Scientist: The site takes in the target's very first residue, a methionine in a loop, alongside a mostly helical surface. The target is a DUF5615 family PIN-like protein from Myxococcota, possibly just one domain of it: MELLADVNVSARVVARLRAAGIHIVRVPEIMDARSTDVEIIAEAVRRGATVISHDQDFTTILAVSGATKPSLINVRVSHADSERLAGQLEAVVAKEADELRSGAIVTIDDGGVRVHRLPVG

The starting binder is a nanobody, numbered sequentially along its chain: EVQLVESGGGVVQPGGSLRLSCVASRISSYDNTMAWYRQTPGNQRDWLATILLSGTSYYADSVKGRFTVSRDNAKNTVYLQMNSLRPEDTALYYCRDLSEDYWGQGTLVTVSS

Backbone model:
């Protein structure tokens, strides 16, 4: 399973996930850093990757389009602690692997983790 | 191309212990997140535990405290130590490479008095 981190996911978080053994690439590593959300979604589908982002626009695009892929980890935590966020992402990958392979939006916020299967609706 | 081989299954009395092993048939230069699942007849495969390359592990509530996942990265082997076994733990046990999405063939565990 591969993750595709949007530019708003810090390099420190990405480095921690890589050190834990999770296959993750950053948007600037494989495409133009100015790529639109739609272009990022298309690349994630092509790679079979799950998108990670703080940007709520990905959720909206998936909901409007009725898409079943890609999966999305929607990060909505208020803390800035890279270590804590990396741990939360590790747990999501470990516990929700099946949902992420099947197509889901997994939201991480201050209240916990919620899983919504795609398509939205 | 990758083959996962589980072993260590067998028949055990309630309250007993078993240690399952999962050996990968090739060495991967990529990250190896590994998991254990089990399946009873007529049901979906249930997730039990996941272990990251770092050794960090996660458990389903149904087995937390009784099962321990571990790994020996030098041997490309993942283990599942199962303690305090119950008749409801009777199942076909699979290991899975979550990174490359491969399944083993399974090893049967039967817990009966």
């Amino acid at each position: 399973m591969e993750l595709l981190a949007d530019v708003n996911v810090s390099a420190r978080v990405v480095a921690r996930l890589r050190a834990a053994g999770i296959h993750i690439v950053r948007v600037p590593e494989i495409m133009d850093a100015r790529s639109t959300d739609v272009e990022i979604i298309a690349e994630a589908v092509r790679r079979g990757a799950t998108v990670i982002s703080h940007d709520q626009d990905f959720t909206t695009i998936l909901a409007v389009s009725g898409a079943t892929k890609p999966s999305l980890i929607n990060v909505r935590v208020s803390h800035a602690d890279s270590e804590r966020l990396a741990g939360q992402l590790e747990a999501v990958v470990a516990k929700e692997a099946d949902e992420l392979r099947s197509g889901a939006i997994v939201t991480i916020d201050d209240g916990g983790v919620r899983v919504h299967r795609l398509p939205v609706g | 191309e990758v083959q996962l081989v589980e072993s260590g299954g067998g028949v055990v009395q309630p309250g007993g212990s078993l240690r399952l092993s999962c050996v990968a048939s090739r060495i991967s230069s990529y990250d190896n997140t590994m998991a254990w699942y089990r399946q009873t007849p007529g049901n979906q495969r249930d997730w039990l535990a996941t272990i990251l390359l770092s050794g960090t592990s996660y458990y389903a509530d149904s087995v937390k405290g009784r099962f321990t996942v571990s790994r020996d990265n030098a041997k490309n082997t993942v283990y599942l130590q199962m303690n305090s076994l119950r008749p409801e733990d009777t199942a076909l046990y699979y290991c899975r490479d979550l990174s490359e999405d491969y399944w083993g063939q399974g090893t049967l565990v039967t817990v009966s008095s």

Colleague: Every structure here, and every gain, loss or tie, is a computational estimate, not a measurement. Each variant is compared with the parent, the best design so far.

Scientist: Does the binder bind better with R96→N, L98→G, S99→W and D101→S in CDR3?

Colleague: No, it is predicted to bind far worse, with no reliable pose. In the parent, R96 and D101 form salt bridges with the target's D98 and R101, while L98 and S99 make backbone hydrogen bonds to its M1. Losing the charges may matter, but no change is isolated.

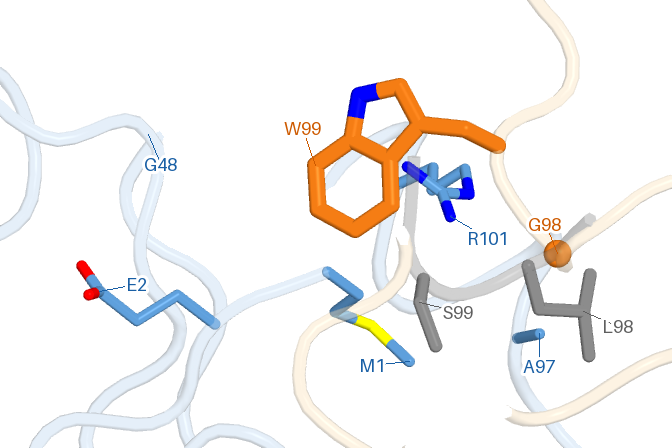
S99→W and L98→G overlaid on the parent's pose near target M1, A97 and R101, with old side chains gray, new ones orange and target residues blue. Here and below, any dashes link polar atoms that lie close in one sampled model; some don't hold up in repeat predictions, and the text doesn't count them.

Scientist: Could Y58→K in CDR2 give a tighter hold?

Colleague: No, the predicted hold is much looser. The binder's Y58 lies against the target's helical E90, A91, A94 and K95, and with lysine the model cannot settle on a placement. A flexible, charged chain probably covers those small alanines less well than a flat ring.

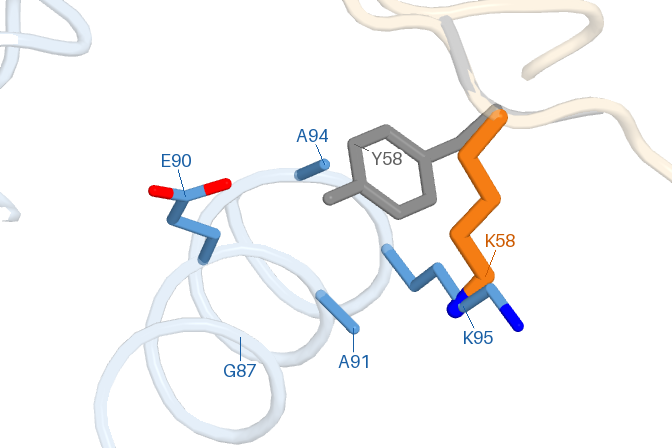
Y58→K overlaid on the parent's pose beside target E90, A91, A94 and K95.

Scientist: Would D101→S alone bind weaker than the parent, or stronger?

Colleague: Much weaker, the prediction says. The aspartate both touches the target's R101 and pairs with its charge, and the variant has no dependable pose. Serine may be too small to engage that arginine, with no charge to compensate.

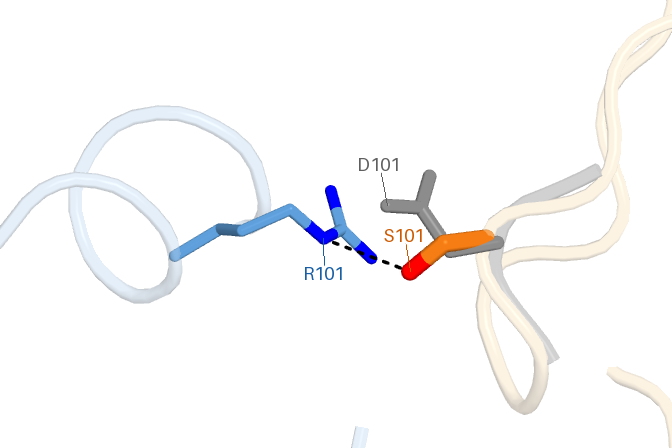
D101→S beside target R101.

Scientist: Should I welcome or worry about D31→F, T50→Y, S54→Y and S99→T?

Colleague: Worry, as binding is predicted to worsen sharply. In the parent, CDR1's D31 hydrogen-bonds to the backbone of target I22 and H23, and CDR2's T50 to that of A94. S54 grazes target A20, and S99 bonds to M1. The added bulk might crowd these spots, but without a trustworthy pose the cause stays open.

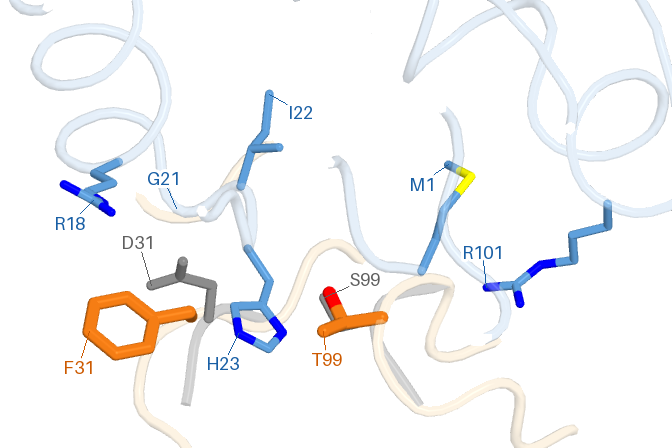
D31→F and S99→T overlaid on the parent's pose near target M1, G21, I22 and H23.

Scientist: Would D31→Y, L52→F, L98→E and D101→Y be worth keeping?

Colleague: Yes, predicted binding improves, and this becomes the parent. In CDR2, L52 touches only the target's E90, whereas F52 also reaches A20, I22, V93 and A94. Y31 trades hydrogen bonds for packing along target G21, I22 and H23. The binder's E98 keeps the backbone bond to M1 but loses leucine's contacts with target A97 and R101. Y101 rests against that arginine without a salt bridge.

Scientist: Does anything shift elsewhere?

Colleague: The binder's S54 gains a backbone bond to target A20, and framework W47 meets A94. Framework Y37 leaves the target's D98, and T50 loses its bond to A94. Broader aromatic packing plausibly outweighs the losses, though no single change can take the credit.

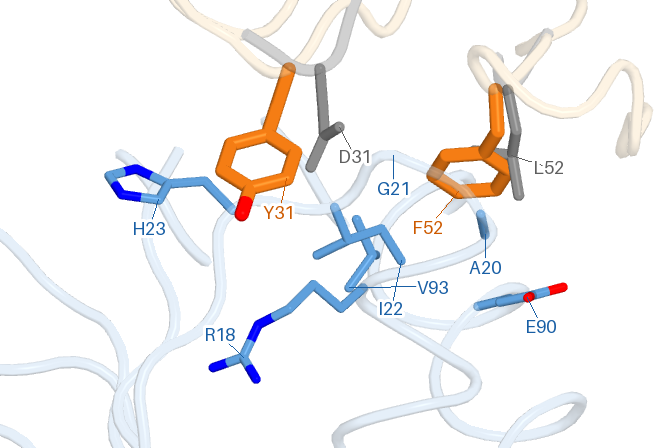
L52→F and D31→Y among target A20, G21, I22, H23, E90 and V93.

Scientist: Does the binder bind better with Y31→E?

Colleague: No, far worse in the model, which finds no convincing pose. The ring's packing against the target's G21 to H23 loop is presumably missed. The starting design docks with aspartate here, so negative charge alone is an unlikely explanation.

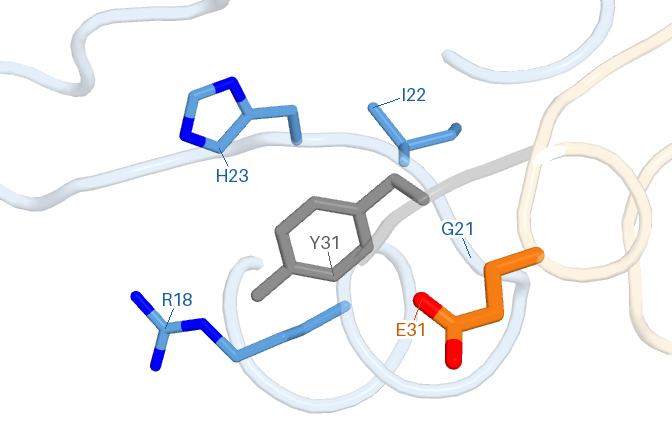
Y31→E overlaid on the parent's pose near target G21, I22 and H23.

Scientist: Could L53→M, Y58→E, Y59→F and E98→D tighten the hold?

Colleague: No, a much looser hold is expected, and the placement becomes uncertain. The parent's L53 and E98 bond through their backbones to target A20 and M1, and Y59 only brushes K95. Its Y58 now hydrogen-bonds to target E90 as well as covering the helix. Glutamate there could repel E90, although the other changes may contribute.

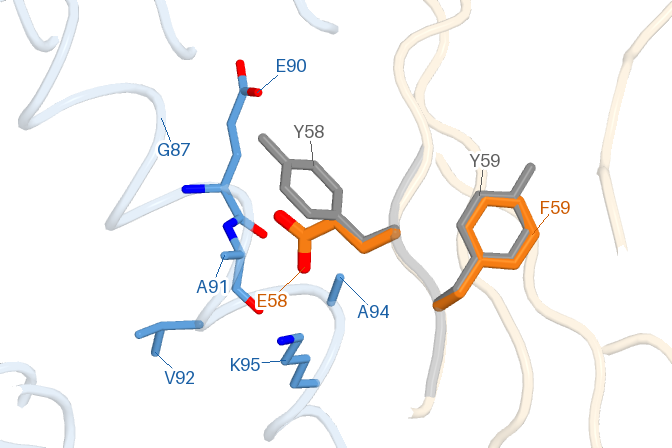
Y58→E and Y59→F overlaid on the parent's pose near target E90, A91, A94 and K95.

Scientist: Would L53→S bind weaker or stronger?

Colleague: Much weaker, most likely, with no credible modelled pose. The parent's L53 makes a backbone bond to target A20, which serine could also make, so the contacts don't explain this. Leucine may help shape CDR2.

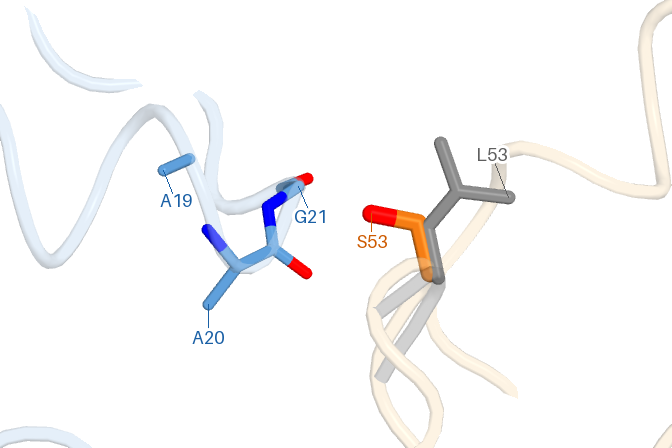
L53→S overlaid on the parent's pose beside target A19, A20 and G21.

Scientist: Is S99→I cause for concern or for hope?

Colleague: Concern, since predicted binding falls steeply and no pose stands out. The binder's S99 holds target M1 backbone to backbone. A larger side chain might disturb that close approach, but that is an inference.

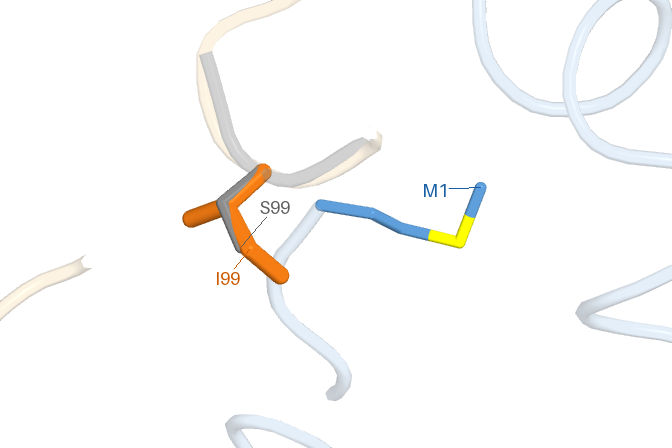
S99→I overlaid on the parent's pose beside target M1.

Scientist: If Y31→H, Y58→F, Y59→I and S99→D were adopted, would they be worth keeping?

Colleague: No, predicted binding declines, and the binder docks differently. H31 has no lasting contact, where tyrosine lines the target's loop. F58 leaves the E90 helix for target V38, I41, I61, S65 and A67, and I59 skims V38 instead of K95. D99 swaps the M1 bond for a salt bridge with target K69. These contacts belong to another pose, so they say little about the original site.

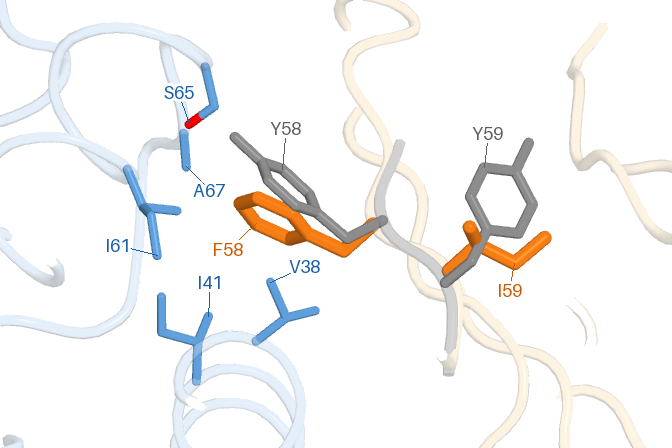
Y58→F and Y59→I near target V38, I41, I61, S65 and A67, with the old binder overlaid on the new pose.

Scientist: Does the binder bind better with F52→Y?

Colleague: Yes, it is predicted to bind better, and this becomes the parent. The ring still sits against target A20, I22 and E90. It gives up packing with V93 and A94 but gains hydrogen bonds to the backbone of E90 and A94. Only a hydroxyl is added, so it likely pays by anchoring the ring to the helix.

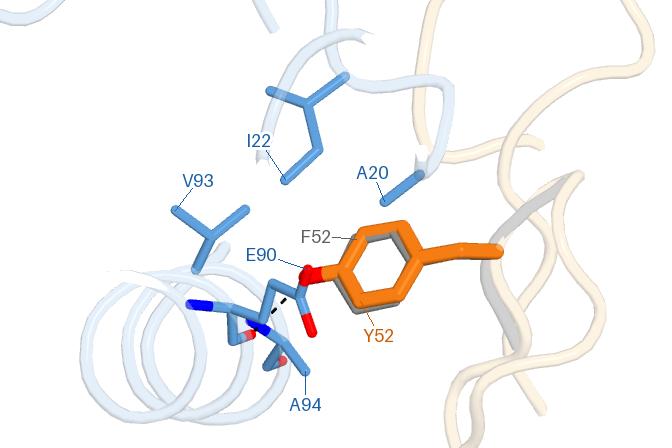
F52→Y among target A20, I22, E90, V93 and A94.

Scientist: Could N32→H, L53→F, T56→Y and Y58→R give a tighter hold?

Colleague: No, the computed hold is far looser, with no secure placement. The parent's N32 and T56 only graze target G21 and E90, and L53 bonds to A20. Arginine could in principle pair with E90, but it replaces Y58's ring and hydroxyl. That is one suspect among several.

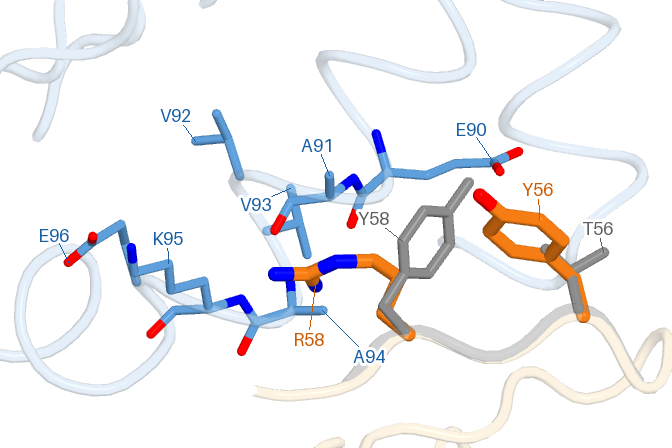
Y58→R and T56→Y overlaid on the parent's pose near target E90, A91, A94 and K95.

Scientist: Would Y52→V, L53→M, Y58→R and Y101→Q bind weaker or stronger?

Colleague: Far weaker, by prediction, and the pose is unresolved. The changes remove the tyrosines facing the target's E90 helix and R101, and alter the residue bonded to A20. Valine lacks Y52's reach and hydroxyl, but its share of the loss is unknown.

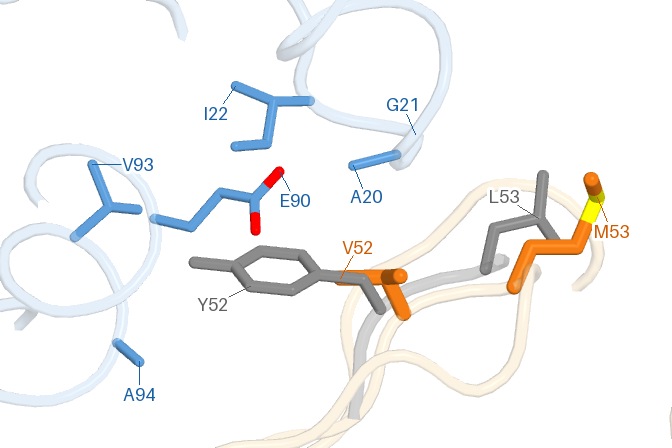
Y52→V and L53→M overlaid on the parent's pose near target A20, I22, E90 and A94.

Scientist: Should I worry about E98→D, or welcome it?

Colleague: Worry, because binding is predicted to worsen greatly. Yet the binder's residue 98 keeps its charge and its backbone bond to target M1. The side chain is merely shorter, and the contacts don't account for the drop.

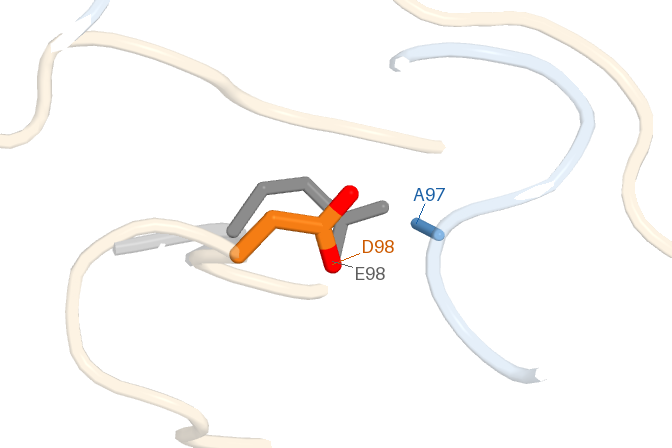
E98→D beside target A97.

Scientist: Would R96→G be worth adopting?

Colleague: No, expected binding declines heavily, and no firm pose emerges. The binder's R96 forms a salt bridge with the target's D98, despite lying near its like-charged R101. Glycine removes both the attraction and the repulsion, which suggests the bridge matters more, though it may also loosen CDR3.

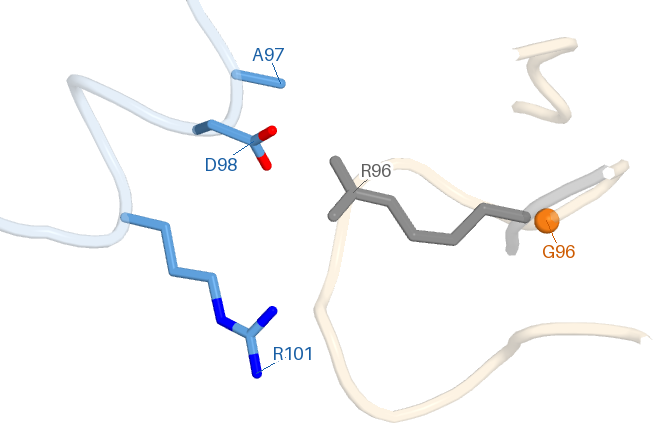
R96→G overlaid on the parent's pose near target A97, D98 and R101.

Scientist: Does the binder bind better with N32→D, T50→V, Y52→W and Y58→F?

Colleague: No, far worse in the prediction, without a believable pose. The parent's N32 brushes target G21, and T50 touches A94. Tryptophan and phenylalanine remain aromatic but lack the hydroxyls with which Y52 and Y58 can bond to the E90 helix. That may matter, though the changes are not separated.

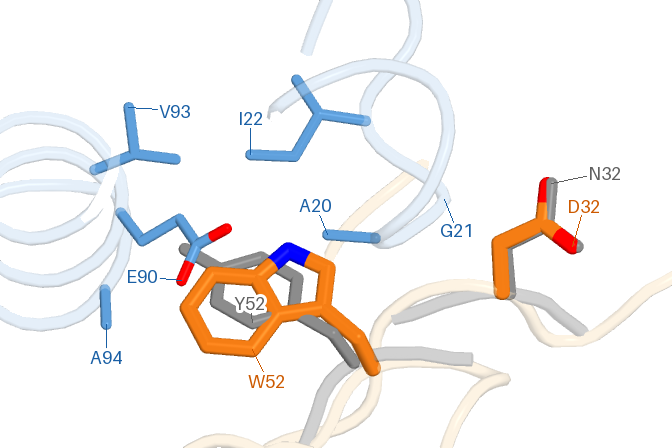
Y52→W and N32→D overlaid on the parent's pose near target A20, G21, I22, E90 and A94.

Scientist: Which design comes out best overall?

Colleague: The F52→Y variant, carrying D31→Y, L52→Y, L98→E and D101→Y relative to the start. It is predicted to bind far better than the starting design, with a confidently modelled interface: EVQLVESGGGVVQPGGSLRLSCVASRISSYYNTMAWYRQTPGNQRDWLATIYLSGTSYYADSVKGRFTVSRDNAKNTVYLQMNSLRPEDTALYYCRDESEYYWGQGTLVTVSS

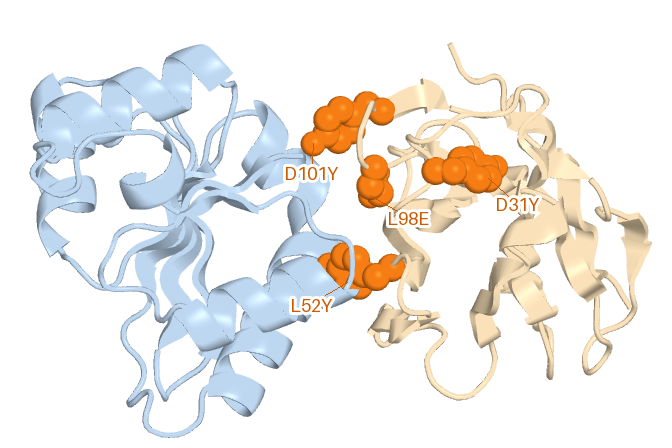
The whole final complex, with the target pale blue, the binder pale orange and side chains that differ from the start as orange spheres.

Scientist: So what does this target want from a binder?

Colleague: The predictions favor rings that can also hydrogen-bond along its E90 to A94 helix. The binder's Y52 spans from there to target A20 and I22, and Y58 covers the alanines while bonding to E90, with W47 and T50 alongside. Near target D98 and R101, they favor arginine at binder position 96 and a side chain at 101 that engages the target's arginine, tyrosine in the best design.

The binder's L53 and S54 bond through their backbones to target A20, and its E98 and S99 to M1. Even so, side chains matter there, and the predictions favor keeping L53, E98 and S99. Y31 also seems worth retaining, though it is not among the final model's main contacts. The changes to avoid are lysine at binder position 58, glutamate at 31, serine at 53 or 101, glycine at 96, aspartate at 98 and isoleucine at 99, each of which alone sharply lowers predicted binding.